The target is tRNA(adenine(34)) deaminase, and the binder is a nanobody of 124 residues, with each chain numbered sequentially from its first residue.

Target sequence: MNDEKFMRQAIELSKLAVEHGNEPFGAVLVKDNEVVYTNENQIYTMKDPTFHAEAGLIRRFCMETGIRNLSEYTLYSSCEPCFMCSGAMVWVKLGRLVYAASNLDLEEILEKKGSNCSQMVFEHSNHKPEVCAGILREESINVLKNYFTARRN

Starting nanobody: QVQLQESGGGLVQAGGSLRLSCAASGRTSSIKAVGWFRQAPGKEREFVATVHWDIDITVYADFVKGRFTLSRDNAKNMVYLQMNSLKPEDTAVYYCGADRDTGLKRPAKEYDYWGQGTQVTVSS

Modelled complex:
Amino acid sequence: MNDEKFMRQAIELSKLAVEHGNEPFGAVLVKDNEVVYTNENQIYTMKDPTFHAEAGLIRRFCMETGIRNLSEYTLYSSCEPCFMCSGAMVWVKLGRLVYAASNLDLEEILEKKGSNCSQMVFEHSNHKPEVCAGILREESINVLKNYFTARRN
Amino acid sequence: QVQLQESGGGLVQAGGSLRLSCAASGRTSSIKAVGWFRQAPGKEREFVATVHWDIDITVYADFVKGRFTLSRDNAKNMVYLQMNSLKPEDTAVYYCGADRDTGLKRPAKEYDYWGQGTQVTVSS
């Protein structure tokens, strides 16, 4: 089980997203202990506010491979997926989700009241992935703090 | 305007090794992934391996598992393909391609830039 290895790669993609002019979110898709796809947040450079690391990954991977069912896949996300991205995971029947920082962690950094956004989607859907939360949580929180506290106010 | 130049091809006996190099120049900041593909006579370009341009993530085709290693040197804008335990079936023109997308097992038609190719011939 290489959850920490793959999560470090997702977190490195979140840092890279910032370097490229976007927001600090990264995602890695794994099957059989092998990375098969990666993505980073591209909302500004693609001029698409829905181009999140997770949903963008799912869309492009499925379009390029023709694979529509991700039940044998694990998706590593540097931060808990939002409502939209969690919905995408339901749609593709994702097998396993691993995330580092939670949405509650992010909303605390933003000084806002947060929610368990992915859990809310999964519990109200006819499918949910196995969820493993908090892998390398502090590393991801540091990336989020560096980005969002520098831009607060 | 990314330019790619392959080198390191040649003739080798079965069981031997070769190291291919791909030098990238021009606007390399637009590159997200660099991959190696190969094309035998009368066949389509076949995925061999891809490396993410910025972080240490590599993926390989199943047929080369354990025999080929892909690495990069971003200070020199270089990507290398170390090919060990070569077989006659590995004989092909090997192409370096650059992609502006972070997907790692993308088909050849999705790549934006290509080198001229380097011949690898493995004698039996």

Every structure and every binding outcome described here is computed by a structure prediction model; none has been measured in the laboratory.

The first variant carries Thr102→Pro + Lys105→Arg, two mutations in CDR3 of the starting nanobody. What the old residues touch cannot be said, because the model finds no dependable placement for the starting design on the target. Binding-wise, the Thr102→Pro + Lys105→Arg variant is predicted to be improved, and it becomes the best design so far. The nanobody now has a believable position, with Pro102 lying against the target's Glu40 and Gln42 and Arg105 against its Tyr37. Arginine keeps lysine's positive charge, but the two mutations came together, so neither can be credited alone.

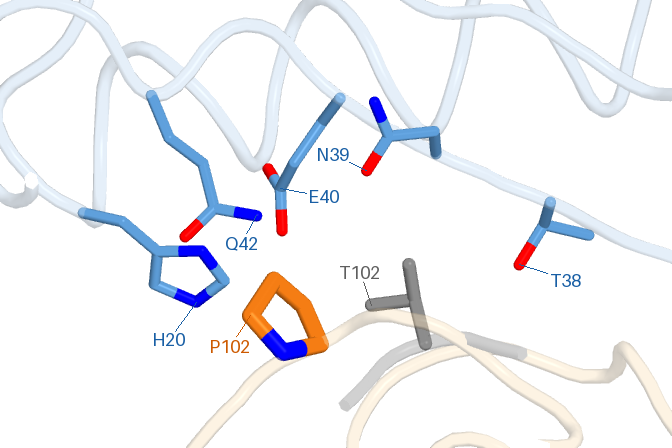
Thr102→Pro near target residues Thr38, Asn39, Glu40 and Gln42, with the old side chain in gray, the new one in orange and the target's residues in blue. Here and below, any dashes link polar atoms that lie close in one sampled model; the text counts only contacts that most of the models share.

The next variant replaces that new arginine, Arg105→Phe. In the best design so far, Arg105 rests against the target's Tyr37. Arg105→Phe predicted binding outlook: likely negative, and by a wide margin, so Arg105 stays. The model no longer places the nanobody with any confidence, leaving no contacts to compare. Phenylalanine could still meet an aromatic neighbor such as Tyr37, so the likelier problem is the loss of arginine's positive charge.

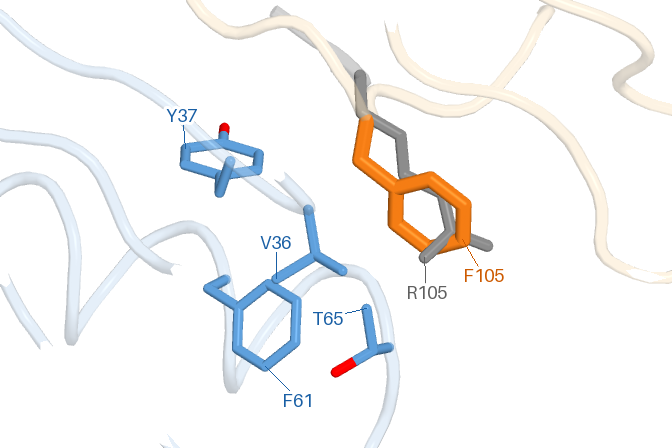
Arg105→Phe near target residues Val36, Tyr37, Phe61 and Thr65.

Attention moves to CDR2 with Ile55→Val. Ile55 sits against the target's Glu12, Leu13 and Leu16, on a helix. With Ile55→Val, the binder is expected to bind less tightly, and the best design so far is kept. The predicted placement becomes unreliable. Valine is just as nonpolar but slightly smaller, so a plausible reading is that it fills the space beside the two leucines less completely.

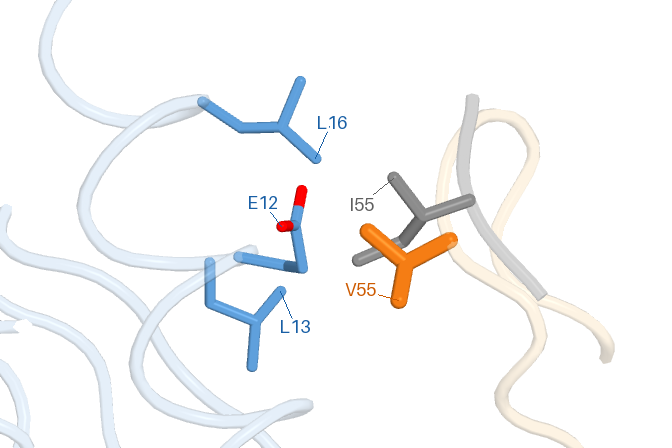
Ile55→Val near target residues Glu12, Leu13 and Leu16.

Val59→Glu is also in CDR2. Val59 packs against Val35 and Val36 on a strand of the target, one nonpolar side chain meeting two others. Val59→Glu is likely a setback, and the predicted loss is large; Val59 is retained. No trustworthy arrangement of the complex remains. Glutamate brings a negative charge to a nonpolar patch, which probably costs more than any contact it could make there.

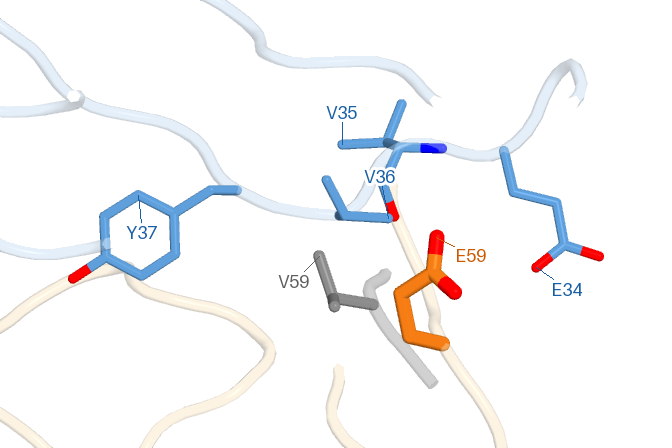
Val59→Glu near target residues Glu34, Val35, Val36 and Tyr37.

The following variant joins the two loops: Ile55→Leu + Gly103→Arg. Ile55 packs on the target's Glu12, Leu13 and Leu16, while Gly103, in CDR3, makes only light contact with Thr38 and Arg60. Carrying Ile55→Leu + Gly103→Arg, the binder is probably a much weaker binder than the running best, by the model's estimate, and neither mutation is kept. The model again finds no dependable placement. An arginine at position 103 would bring a positive charge toward the target's Arg60, a likely source of repulsion, though the pair does not show how much of the loss belongs to Leu55.

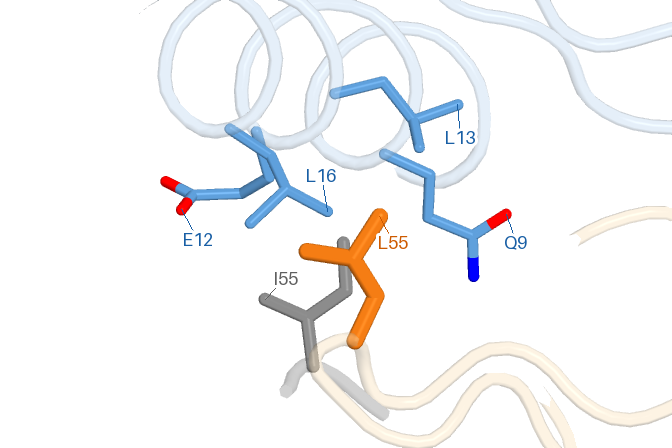
Ile55→Leu near target residues Gln9, Glu12, Leu13 and Leu16.

Ile57→Ala + Arg105→Phe comes next. Ile57, in CDR2, lies against the target's Gln9, Val35 and Thr38, and Arg105 lies against Tyr37. Binding-wise, the Ile57→Ala + Arg105→Phe variant is predicted to be badly impaired, and the best design so far is unchanged. The position of the nanobody is lost. Arg105→Phe alone already gave a large predicted loss, so this result cannot show what the smaller alanine does at position 57.

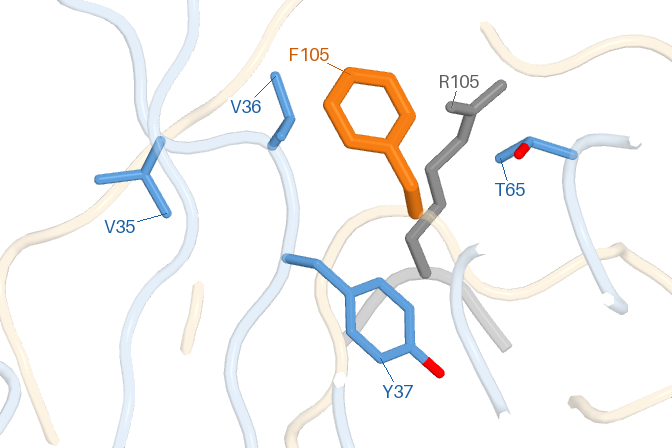
Arg105→Phe near target residues Val35, Val36, Tyr37 and Thr65.

Leu104→Pro tests the middle of CDR3. Leu104 makes slight contact with the target's Tyr37 and Thr38. Leu104→Pro predicted binding outlook: likely negative, and leucine is kept. The model gives no reliable placement for the variant. Since Leu104's contacts are so light, they explain little; proline's stiffening of the backbone may suit this loop poorly.

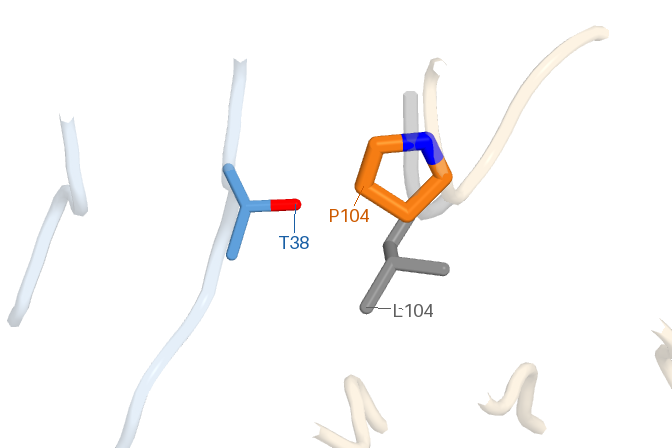
Leu104→Pro near target residue Thr38.

In Ile55→Pro + Arg105→Tyr, both positions have been mutated before. Ile55 covers the target's Glu12, Leu13 and Leu16, and Arg105 meets Tyr37. With Ile55→Pro + Arg105→Tyr, the binder is expected to bind far less tightly, and both original residues stay. No confident complex is predicted. Tyrosine, like phenylalanine, lacks arginine's charge, which may contribute, but the share due to proline at position 55 is unknown.

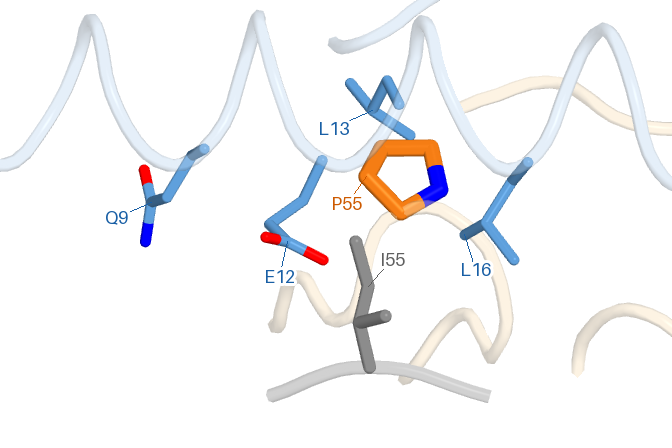
Ile55→Pro near target residues Gln9, Glu12, Leu13 and Leu16, with the variant laid onto the earlier design's pose.

Leu104→Arg returns to the residue that lightly touches the target's Tyr37 and Thr38. Leu104→Arg is likely a setback in the model's view, and Leu104 remains in the best design so far. The predicted placement is again unreliable. A charged side chain replaces a nonpolar one, which may be unwelcome here, but the faint original contacts do not settle the cause.

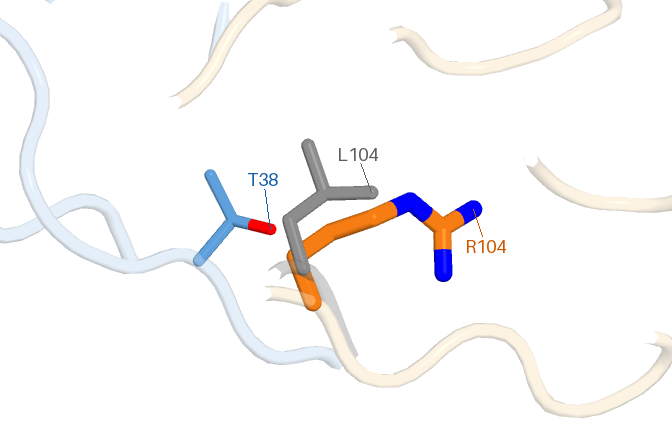
Leu104→Arg near target residue Thr38.

Gly103→Ser adds a small polar side chain where glycine has none. Gly103 only grazes the target's Thr38 and Arg60. Carrying Gly103→Ser, the binder is probably a far stronger binder than the running best, according to the prediction, and it becomes the new best design. Ser103 forms hydrogen bonds to the target's Asn39 and Arg60. Nearby, the backbone of Leu104 hydrogen-bonds with that of Thr38 and Arg106 forms a salt bridge with Glu64, while Arg105 gives up its close packing on Tyr37. Serine's ability to hydrogen-bond, at little cost in size, is the likely advantage.

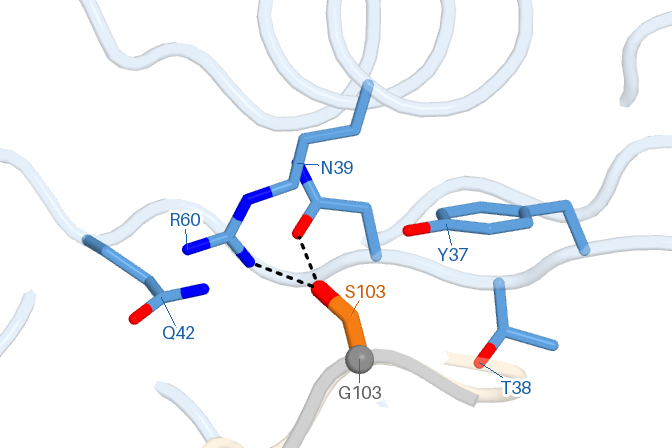
Gly103→Ser near target residues Tyr37, Thr38, Asn39, Gln42 and Arg60.

Val59→Trp + Ser103→Ile starts from this improved design. Val59 packs on the target's Val35 and Val36, and Ser103 hydrogen-bonds to Asn39 and Arg60. Binding-wise, the Val59→Trp + Ser103→Ile variant is predicted to be greatly impaired, so valine and serine are retained. The model loses its confident placement. Isoleucine's side chain cannot hydrogen-bond, which probably hurts, but the much bulkier tryptophan arrived with it and may also be to blame.

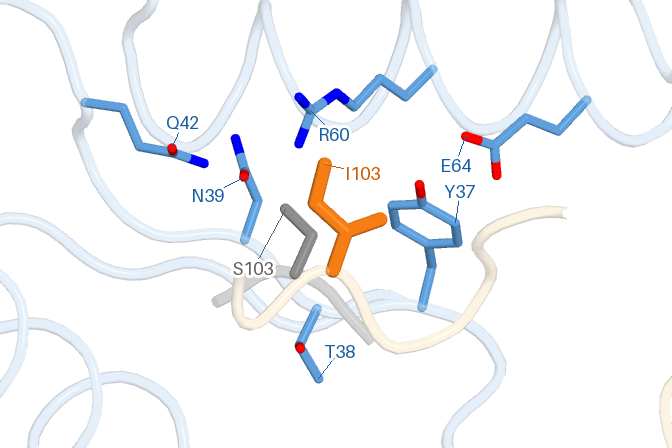
Ser103→Ile near target residues Asn39, Gln42 and Arg60, with the variant laid onto the earlier design's pose.

Ser103→Lys + Arg105→Met alters two nearby CDR3 residues. Ser103 supplies the hydrogen bonds to the target's Asn39 and Arg60; Arg105 now lies loosely near Val36, Tyr37, Glu64 and Thr65. Ser103→Lys + Arg105→Met predicted binding outlook: likely negative, with a large drop, and the best design so far stands. No dependable contacts survive. Lysine could place a positive charge near the target's Arg60, while methionine removes one near Glu64; either change may matter, and the variant does not separate them.

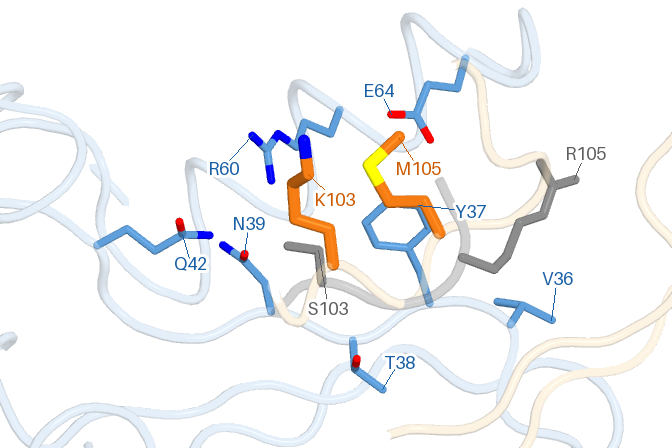
Ser103→Lys + Arg105→Met near target residues Tyr37, Asn39, Arg60 and Glu64, with the variant laid onto the earlier design's pose.

Arg105→Asn + Arg106→Tyr replaces two neighboring arginines. Arg105 has its loose contacts with the target's Val36, Tyr37, Glu64 and Thr65. Arg106 packs on Arg60, despite their like charges, and forms a salt bridge with Glu64. With Arg105→Asn + Arg106→Tyr, the binder is expected to bind much less tightly, and both arginines are kept. Here there are contacts to read: Asn105 lightly touches Thr38 and Arg60, Tyr106 only brushes Arg60, and the backbone hydrogen bonding of Leu104 to Thr38 disappears. Neither new side chain carries the positive charge needed for a salt bridge with Glu64, a likely part of the loss.

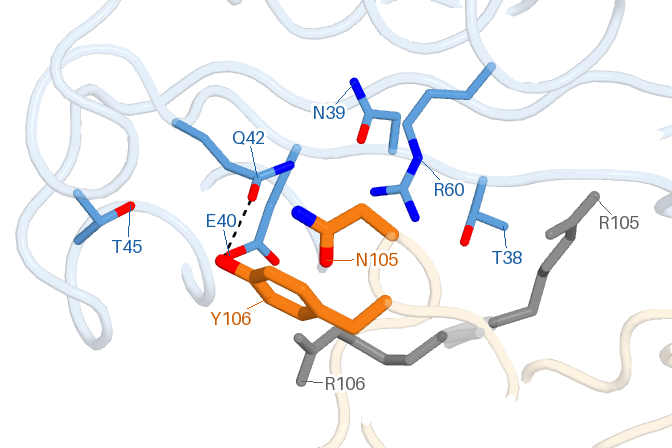
Arg105→Asn + Arg106→Tyr near target residues Thr38, Asn39 and Arg60, with the old binder laid onto the new pose.

Ser103→Asp + Arg105→Trp gives position 103 a negative charge and position 105 a large aromatic ring. The residues replaced are the serine bonded to the target's Asn39 and Arg60 and the arginine loosely placed near Val36, Tyr37, Glu64 and Thr65. Ser103→Asp + Arg105→Trp is likely a serious setback, as predicted, and the best design so far does not change. The nanobody's placement is no longer trustworthy. Aspartate might have been expected to suit the positive Arg60, so the loss of arginine's charge at position 105 is a plausible contributor, though not an isolated one.

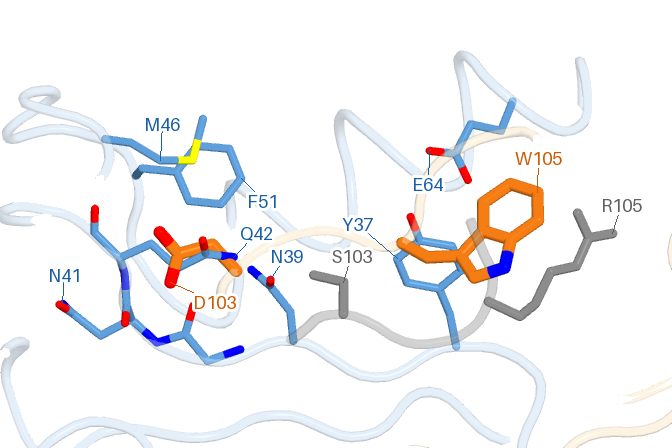
Ser103→Asp + Arg105→Trp near target residues Tyr37, Asn39, Gln42 and Glu64, with the variant laid onto the earlier design's pose.

Pro107→Ser changes a CDR3 residue that packs on the target's Glu64. Carrying Pro107→Ser, the binder is probably a stronger binder than the running best, by prediction, and the mutation is carried forward. Ser107 still packs on Glu64. Around it, Arg105 now packs on both Arg60 and Glu64, whereas Arg106 loses its salt bridge with Glu64 and moves away from Arg60; the backbone-to-backbone hydrogen bond between Leu104 and Thr38 is also lost. With contacts both gained and lost, the list does not clearly explain the improvement.

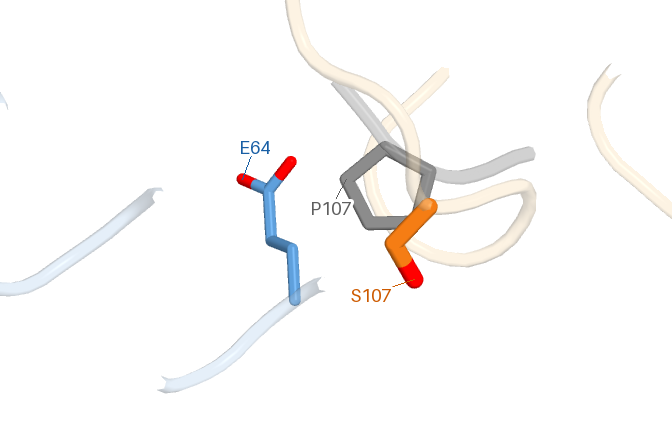
Pro107→Ser near target residue Glu64.

Lys32→Leu + Asp101→Asn pairs a CDR1 mutation with one in CDR3. Lys32 packs on the target's His20. Asp101 hydrogen-bonds to Gln42 and forms a salt bridge with Arg60. Binding-wise, the Lys32→Leu + Asp101→Asn variant is predicted to be heavily impaired, and lysine and aspartate remain. Leu32 still packs on His20 and Asn101 still bonds to Gln42, but the salt bridge with Arg60 is gone, as is Ser103's hydrogen bond to Arg60. Asparagine is uncharged and cannot replace that salt bridge, a likely cause, although Lys32→Leu is not cleared.

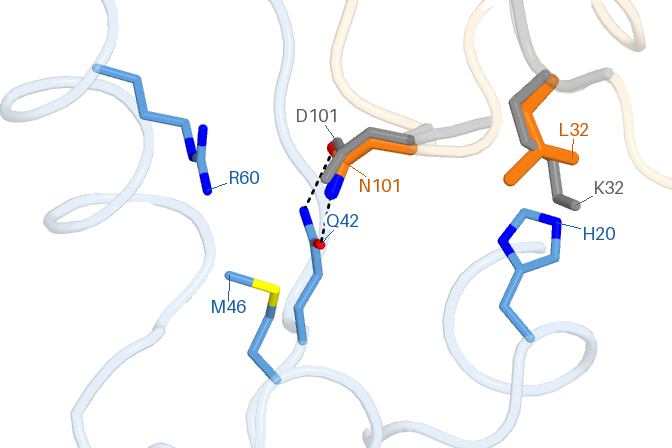
Lys32→Leu + Asp101→Asn near target residues His20, Gln42 and Arg60.

Asp101→Glu + Ser107→Asp keeps the negative charge at position 101 and adds another at 107. Asp101 holds the target's Gln42 and Arg60 as before, and Ser107 packs on Glu64. Asp101→Glu + Ser107→Asp predicted binding outlook: likely negative, and strongly so; neither mutation is adopted. Glu101 keeps the salt bridge with Arg60 but loses the hydrogen bond to Gln42, while Asp107 still packs on Glu64. That places two negative side chains together, a probable penalty, though the longer Glu101 may share the blame.

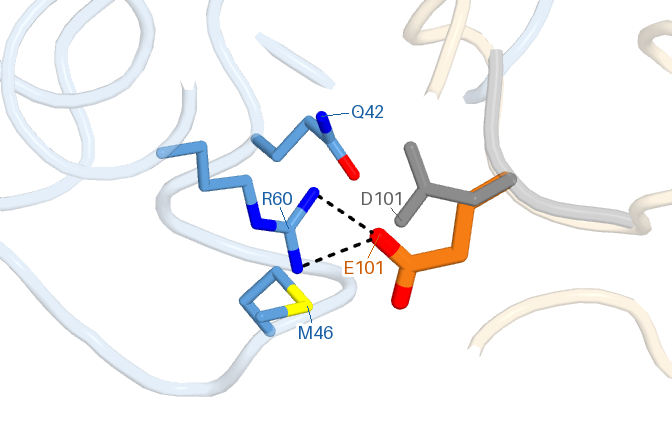
Asp101→Glu near target residues Gln42, Met46 and Arg60.

The best design overall is therefore the one completed by Pro107→Ser. It differs from the starting nanobody by Thr102→Pro, Gly103→Ser, Lys105→Arg and Pro107→Ser, and is predicted to bind far better, with a confidently modelled interface.

Final nanobody: QVQLQESGGGLVQAGGSLRLSCAASGRTSSIKAVGWFRQAPGKEREFVATVHWDIDITVYADFVKGRFTLSRDNAKNMVYLQMNSLKPEDTAVYYCGADRDPSLRRSAKEYDYWGQGTQVTVSS

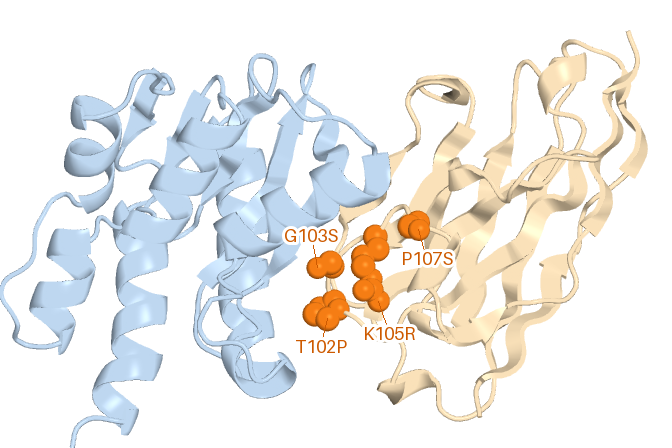
The whole final complex, with the target in pale blue, the nanobody in pale orange and the side chains that differ from the start as orange spheres.

Taken together, the predictions favor a binder that meets this target with nonpolar side chains from CDR2 and a polar, charged CDR3. In CDR2, Ile55 covers Glu12, Leu13 and Leu16, and even the small trim to valine is predicted to weaken binding. Val59 belongs against Val35 and Val36, where a negative charge is best avoided. Ile57 packs on Gln9, Leu13, Val35 and Thr38, but its importance was never tested separately.

In CDR3, position 103 favors a small side chain that can hydrogen-bond to Asn39 and Arg60: serine is predicted to be far better than glycine. Isoleucine, lysine, arginine and aspartate all appeared in losing variants, each alongside another mutation. Position 105 favors arginine. Phenylalanine alone brings a large predicted loss, and every other uncharged replacement also failed, though in company. Arg106 is worth keeping beside Tyr37, Phe61, Glu64 and Thr65, with the caution that it was changed only together with Arg105.

Asp101 appears well matched to Gln42 and Arg60, since asparagine loses one of those contacts and glutamate the other, but both came with second mutations. Leu104 is best left alone, as proline and arginine are each predicted to weaken binding. At position 107, serine is favored over proline, and adding a negative charge next to Glu64 looks unwise. Pro102 and Lys32 fit the final interface, against Glu40 and Gln42 and against His20 respectively, but their separate contributions remain unknown.